Designing a minibinder against a Hoeflea PilZ domain-containing protein

The target is a PilZ domain-containing protein from Hoeflea, possibly a single domain of it: MDANCPVVLEIYFSDKAQYISVIGRLINISIGGCLITSEYLPWRNVDPDRVDEIVFSRFESICRIYLPWSNLHRISTIRRVGVFTTAVEFDQQLDEKRVETIAAMEKEGARTFKPRNPWKYNKILPRP

The starting binder is: NLFFIYLPSVSLYRIEFIAQLIFLVESYKIEDGELTEESIEKIRKIGKEGYDEMLKKLKNPNSVSYSFEEILEQILKFFQ

Predicted complex (target, then binder):
């Protein structure tokens, strides 16, 4: 279930109500979770031998992911980490068809035209 | 404090801003064929407007721990 689409990963610090949003690449996906790669993970400069210890002591395991091409949001749990990788488990499973659709977007993504200034155009955001 | 993760208004503004910034960068990449310095500067001006609007709507100042420039850098890296 290889994939190649953008992903937003929101990671929370365990000792503060602060968070960091990381943009990365979805490299595989299943009904239960996904693997994300990014050069901007907050632990990227940590000794590779100590990444697990530092991540699971300084950050919340609960995270949020967003796949903008699929408009998919998931609360998730960080299960494994590397210097440039994060494997997460979704709080709610996906169905197989949704997984196949997301994986197919790696090839050419079904992108739509977007306005050059989205904050000025109400057509992107619902009007009350 | 996992409760704040489930507050939709805070999360929606962050996720919505980042999603729209991704679509903005993507639209320039598709239309121009590449991200030129001129296109990036236009994206920066438009994106900063959205970032400032997002900050006005957030009630928890600790919910954003990085700058607009750091967010934009990550997005540009993906599309270049």
């Amino acid at each position: 279930m290889d994939a190649n689409c953008p992903v937003v990963l929101e990671i929370y610090f365990s000792d503060k109500a602060q968070y960091i949003s990381v943009i990365g690449r979805l490299i595989n996906i299943s009904i239960g979770g996904c693997l994300i790669t990014s050069e901007y993970l907050p632990w990227r400069n940590v000794d590779p031998d100590r990444v697990d210890e530092i991540v699971f002591s300084r950050f919340e395991s609960i995270c949020r992911i967003y796949l903008p091409w699929s408009n998919l949001h998931r609360i998730s749990t960080i299960r494994r980490v590397g210097v440039f990788t994060t494997a997460v488990e979704f709080d709610q499973q996906l169905d197989e068809k949704r997984v196949e659709t997301i994986a197919a977007m790696e090839k050419e993504g079904a992108r739509t035209f977007k306005p050059r200034n989205p904050w000025k155009y109400n057509k992107i955001l619902p009007r009350p | 404090n996992l409760f704040f993760i489930y507050l939709p208004s805070v999360s929606l503004y962050r996720i919505e801003f980042i999603a729209q910034l991704i679509f903005l960068v993507e639209s320039y990449k598709i239309e121009d064929g590449e991200l030129t310095e001129e296109s990036i500067e236009k994206i920066r001006k438009i994106g900063k407007e959205g970032y400032d609007e997002m900050l006005k709507k957030l009630k928890n100042p600790n919910s954003v721990s990085y700058s607009f420039e750091e967010i934009l850098e990550q997005i540009l890296k993906f599309f270049q």

Nothing here was measured: every structure and every effect on binding comes from a model.

What happens when the starting binder, our first template, receives I18V, G47M and F78M? Its I18 rests on target V8, G47 grazes target W119, and F78 lies against target C5, P6, G24 and R25. Computed binding is essentially unchanged, so the template stays. The binder shifts, V18 adds target I23, and M78 meets target P6, I23 and R25, suggesting that both sites tolerate other nonpolar side chains.

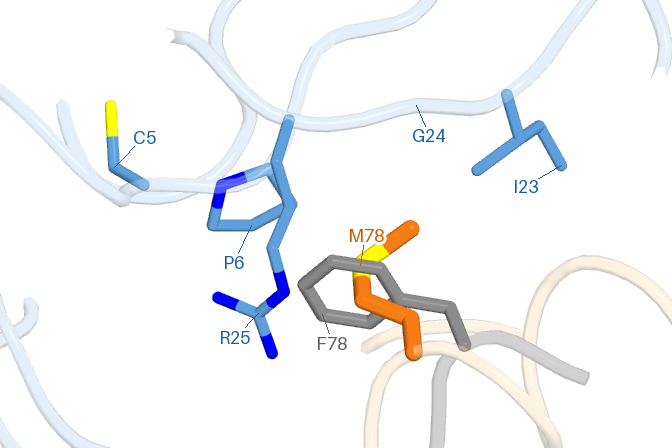
F78M near target C5, P6, I23, G24 and R25, with the old side chain gray, the new one orange and target residues blue. Throughout, dashed lines are the polar contacts of just the one model drawn; a bond that most other predictions lack is treated as absent in the text.

How about N1T, I18K and L24Y? Binder N1 has no lasting contact, I18 touches target V8, and L24 leans on target R116 and P118. The calculation disfavors this variant and cannot place it reliably. A charge beside a valine could be costly, as could the bulkier tyrosine, but their effects cannot be separated.

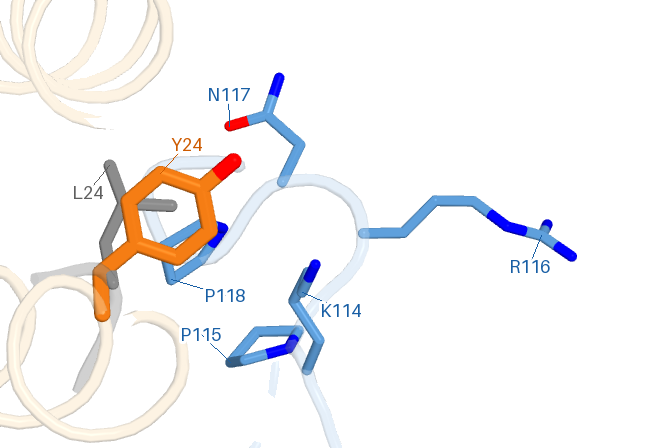
L24Y with target residues K114 through P118.

What does Q74E do alone? Binder Q74 lies against target I23 and Y40 and hydrogen-bonds to the I23 backbone. Computed binding goes down, and no dependable arrangement emerges. Glutamate has nearly the shape of glutamine, so the likely trouble is its negative charge, partly shielded from water and close to target E39.

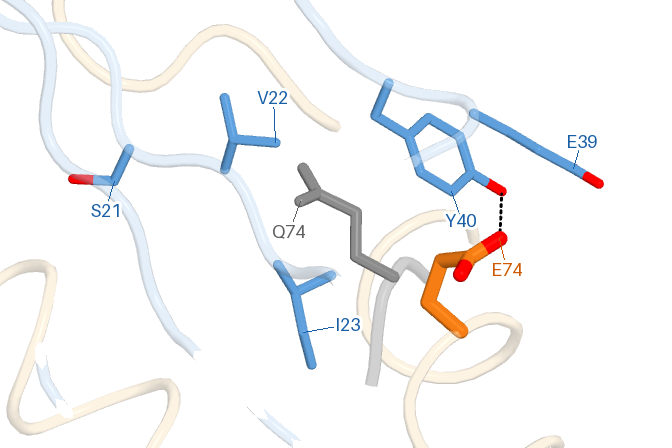
Q74E with target S21, V22, I23, E39 and Y40.

Now what of F4M, I18N and N62Q? Binder F4 covers target Y12 and A17, I18 sits on target V8, and N62 brushes target Q18. The predicted effect is positive, and this variant becomes the template. M4 has no persistent contact, while N18 keeps V8, adds target I23 and hydrogen-bonds to target S21. Q62 makes a backbone hydrogen bond to Q18, and binder I5 and Y6 gain hydrogen bonds to target Y19 and E10. Closer pairing with the target's strands may explain the gain, though no single mutation can claim it.

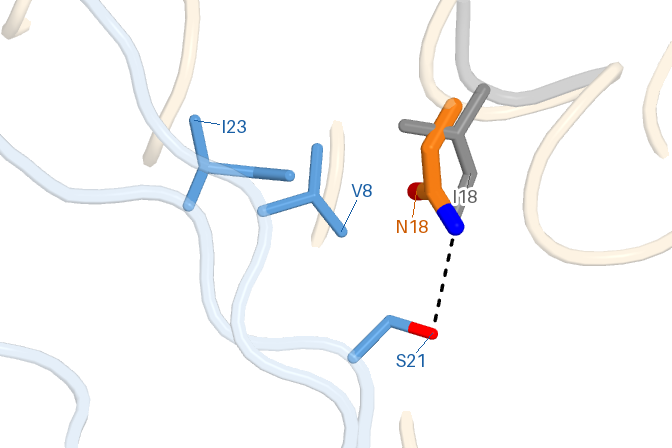
I18N with target V8, S21 and I23.

Where do E26W, E49R and F78N take us? Binder E26 hydrogen-bonds to target W69 and forms a salt bridge with target R111, E49 has no regular partner, and F78 covers target C5, P6 and R25. Computed binding falls. In a shifted complex, W26 meets target W69, A110 and F113, and N78 hydrogen-bonds to target G24 and R25. Those bonds may not repay the lost nonpolar cover, and binder L2 also leaves target E60 and I62.

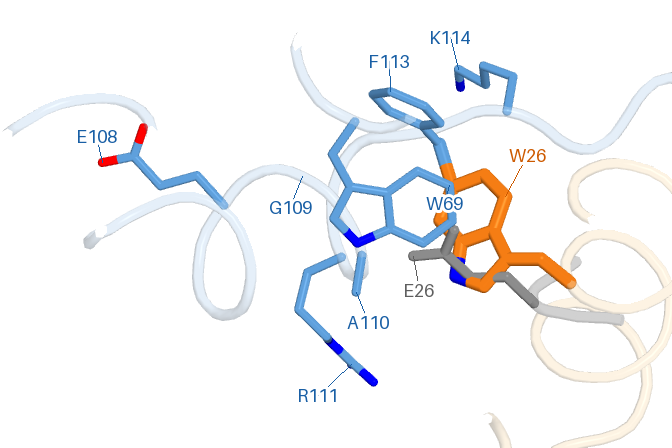
E26W with target W69, E108, G109, A110, R111, F113 and K114.

What would you expect from I15N, I30F and F78W? Binder I15 nestles against target R64 and Y66, I30 skims target R111, and F78 still covers target C5, P6 and R25. The variant is strongly disfavored by the calculation, which finds no convincing placement. Asparagine may be too polar for its spot, or either new ring too large.

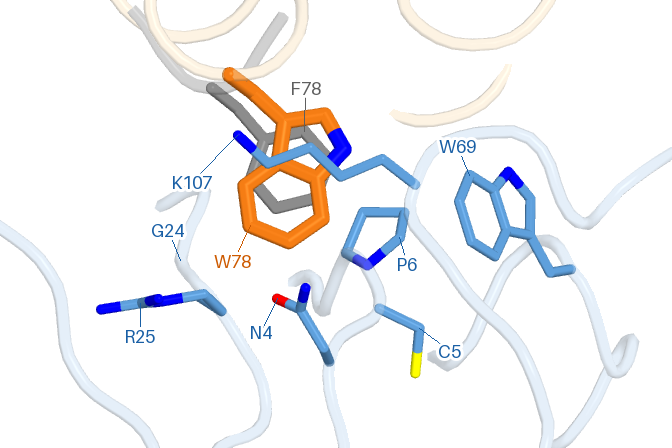
F78W with target N4, C5, P6, G24, R25, W69 and K107.

And P8I, I15L and K57E? Binder P8 and K57 make no steady contact, while I15 touches target R64 and Y66. The predicted effect is negative. I8 reaches target I75, and L15 keeps R64 but trades Y66 for target V8 and E10. Binder L2 and I5 lose contacts too. Removing the proline may reposition the first helix, or position 15 may need isoleucine's particular shape.

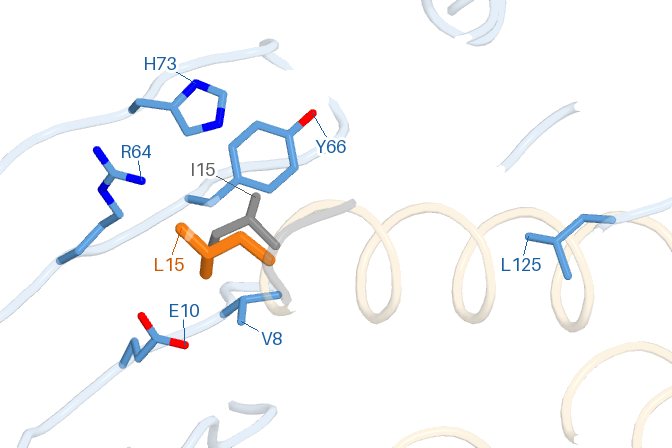
I15L with target V8, E10, R64, Y66, H73 and L125.

How does the template respond to F23D, Y28E and S63Y? Binder F23 rests on target P68, Y28 has no stable partner, and S63 pairs backbone to backbone with target Y19. Computed binding goes down. D23 touches target P115 instead of P68, and Y63 stays against Y19 without the backbone bond. Exchanging a nonpolar ring for a charge and loosening the strand pairing are both plausible causes.

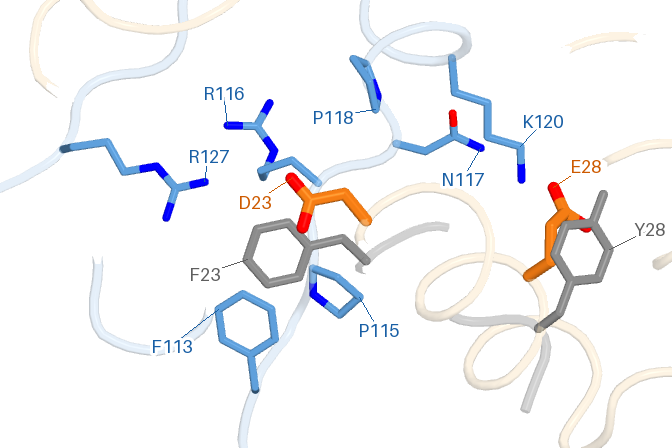
F23D and Y28E with target F113, P115, R116, N117, P118, K120 and R127.

What follows from R14Y, E31R and F79M? Binder R14 forms a salt bridge with target E10 and lies along target Y19, E31 has no consistent contact, and F79 only grazes target W69. Computed binding drops sharply, leaving no trustworthy model of the complex. The missing salt bridge is the natural suspect, although the other mutations could contribute.

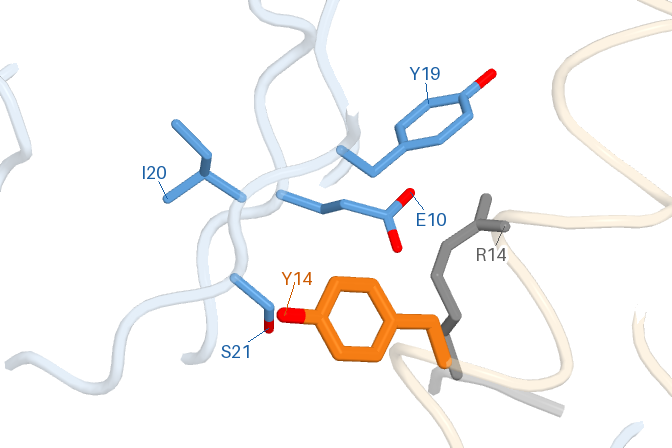
R14Y with target E10, Y19, I20 and S21.

Suppose the only mutation is E26S: what then? Binder E26 has its hydrogen bond to target W69 and its salt bridge to target R111. Computed binding goes up, and E26S enters the template. S26 still touches W69 and hydrogen-bonds to the backbone of target E108. Binder I22 and F23 now reach W69, and binder K29 forms a salt bridge with E108. A small, neutral side chain probably lets the helix settle closer, outweighing the salt bridge it gives up.

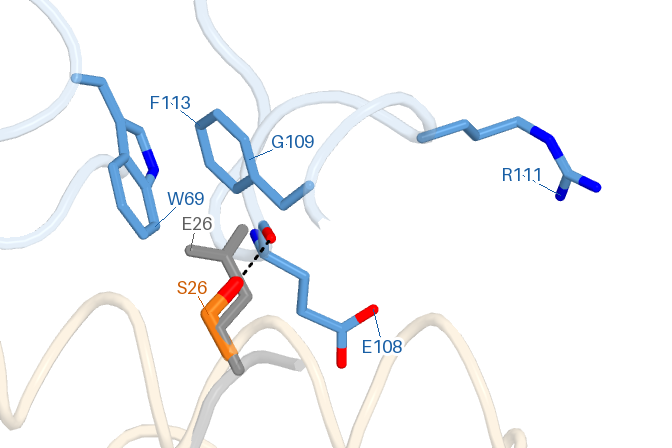
E26S with target W69, E108, G109, R111 and F113.

What about F3Y together with N18I and Q62N, which restore two starting residues? Binder F3 has no lasting contact, N18 touches target V8 and hydrogen-bonds to target S21, and Q62 makes a backbone bond to target Q18. The calculation favors the variant, making it the template. Y3 meets target I75, I18 keeps V8, and N62 keeps the Q18 bond. Binder I71 also reaches S21. The added packing may help, but the credit cannot be divided. Evidently neither N18 nor Q62 is essential.

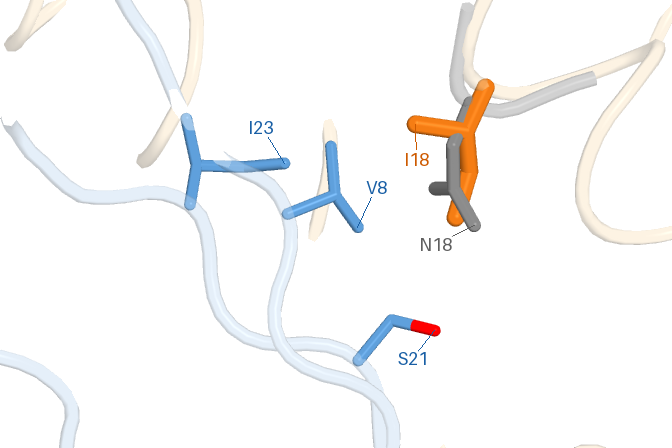
N18I with target V8, S21 and I23.

How does Q74E alone fare on this template? Binder Q74 still touches target I23 and Y40 and bonds to the I23 backbone. The predicted effect is strongly negative, with no reliable placement. Seeing the same direction on two templates suggests that the site itself dislikes the acid.

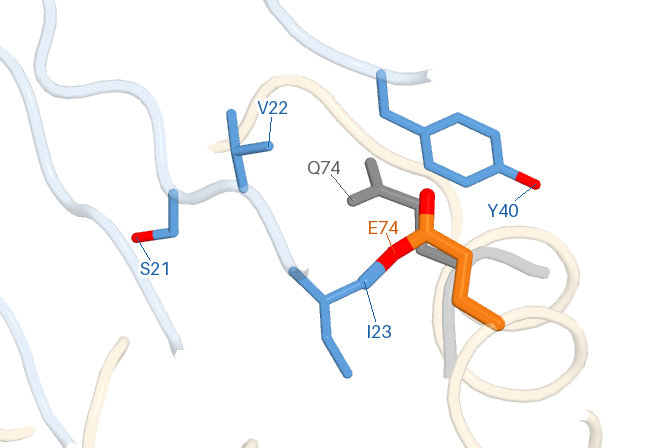
Q74E with target S21, V22, I23 and Y40.

What if I22M and E31Q accompany Q74E? Binder I22 lies on target P68 and W69, E31 touches target K114, and Q74 holds target I23 and Y40. Computed binding falls steeply. M22 moves to target P6 and I23, and Q31 to target P115. E74 keeps the glutamine's contacts, even the hydrogen bond, so those contacts do not explain the drop. Its charge may, along with position 22 leaving P68 and W69.

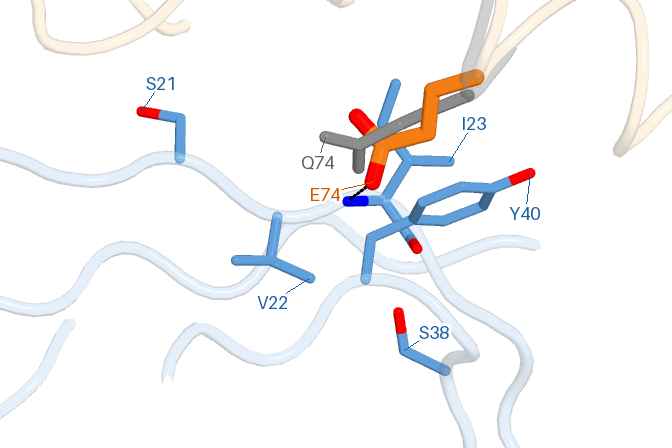
Q74E with target S21, V22, I23, S38 and Y40.

How do L12R, Q20Y and I46D play out? Binder L12 has no regular contact, Q20 touches target P118, W119 and L125, and I46 also rests on W119. The predicted effect is about neutral, and the template is kept. Y20 spreads along target P115 through P118, R12 and D46 hold no contact, and binder E49 gains a salt bridge with target K120. Gains and losses along this stretch may cancel.

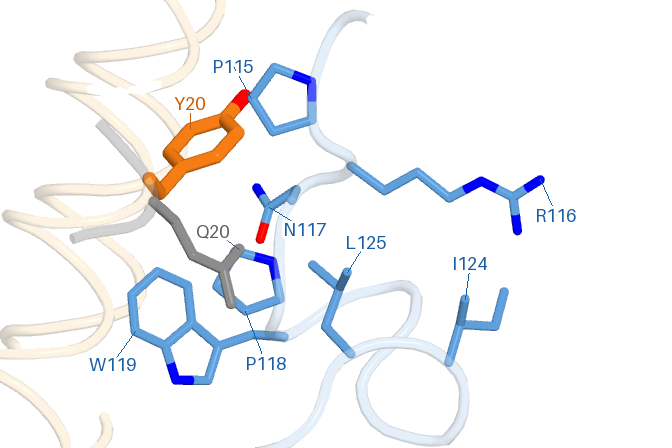
Q20Y with target P115 through W119, I124 and L125.

What comes of Y6E, R14F and L24F? Binder Y6 hydrogen-bonds to the backbone of target E10, Y12 and I62 and also touches target Y19, C63, R64 and I75. R14 bridges to target E10, and L24 rests on target P115 and W119. The calculation heavily disfavors the variant and yields no credible complex. Replacing an embedded ring with an acid near E10, while removing that residue's positive partner, is probably costly.

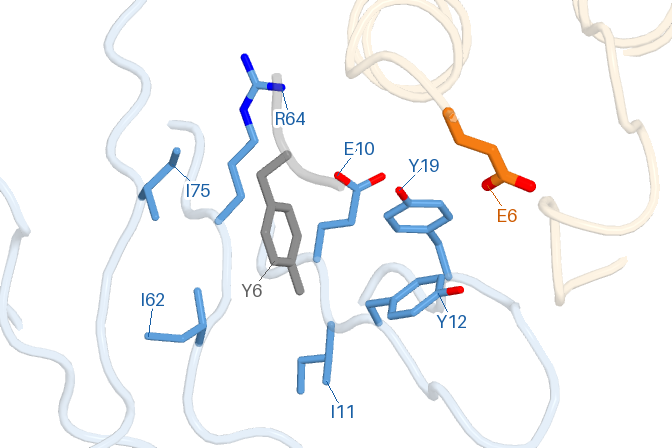
Y6E, laid onto the template's pose, with target E10, I11, Y12, Y19, I62, R64 and I75.

And how do Y66Q, Q74E and I75T fare? Binder Y66 touches target S21, Q74 holds target I23 and Y40, and binder I75 also lies on I23. Computed binding goes far down. Q66 meets target I20 and bonds to the S21 backbone, but E74 retains only Y40 and T75 scarcely reaches I23. The acid at 74 remains a likely cause, perhaps compounded by thinner nonpolar cover over I23.

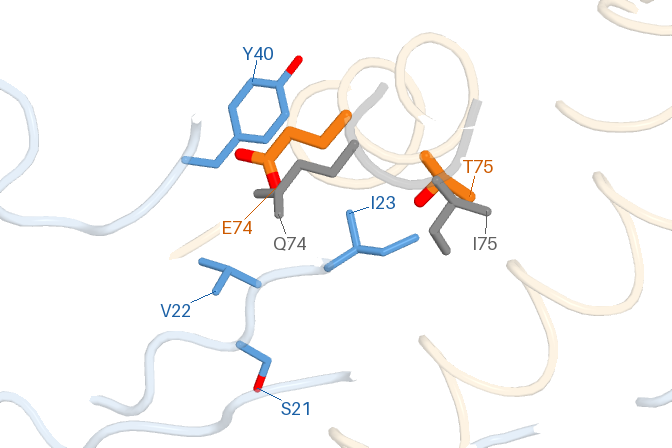
Q74E and I75T with target S21, V22, I23 and Y40.

The best design overall differs from the start by F3Y, F4M and E26S. Its computed binding is far higher, and its interface is modelled with confidence: NLYMIYLPSVSLYRIEFIAQLIFLVSSYKIEDGELTEESIEKIRKIGKEGYDEMLKKLKNPNSVSYSFEEILEQILKFFQ

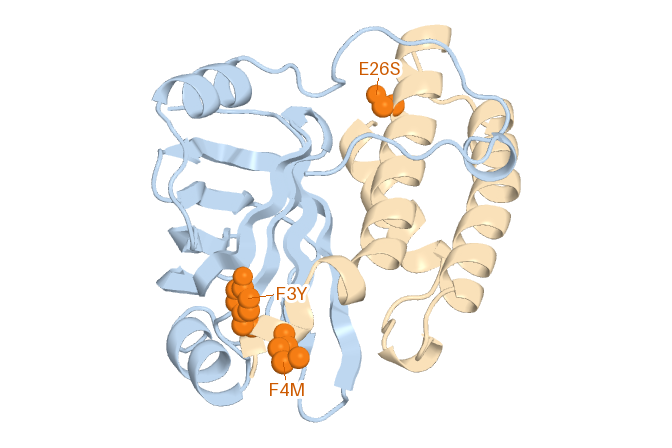
The whole final complex, with the target pale blue, the binder pale orange and side chains that differ from the start as orange spheres.

So what does this target want? The clearest lessons come from single mutations. The predictions favor neutral glutamine over glutamate at binder position 74, against target I23 and Y40, and small, polar serine over glutamate at 26, beside target W69 and E108.

The rest is inferred from contacts and combined mutations. Along the target's strands, the predictions favor binder Y6 tucked among target E10, Y12 and I62, a positive R14 facing target E10, and isoleucine at 15 against target R64 and Y66. They also favor a binder loop at 62 to 65 that pairs with target Q18 and Y19. Nonpolar side chains suit binder 22 and 23 over target P68 and W69, 24 by target W119, 75 on target I23, and 78 on target P6. Binder 18 appears to accept isoleucine, valine or asparagine, and 20 glutamine or tyrosine.

The calculation argues most firmly against an acid at 74. With less certainty, it also discourages acids at 6 and 23, lysine at 18, aromatic rings at 14 and 24, tryptophan at 26, and asparagine or tryptophan at 78.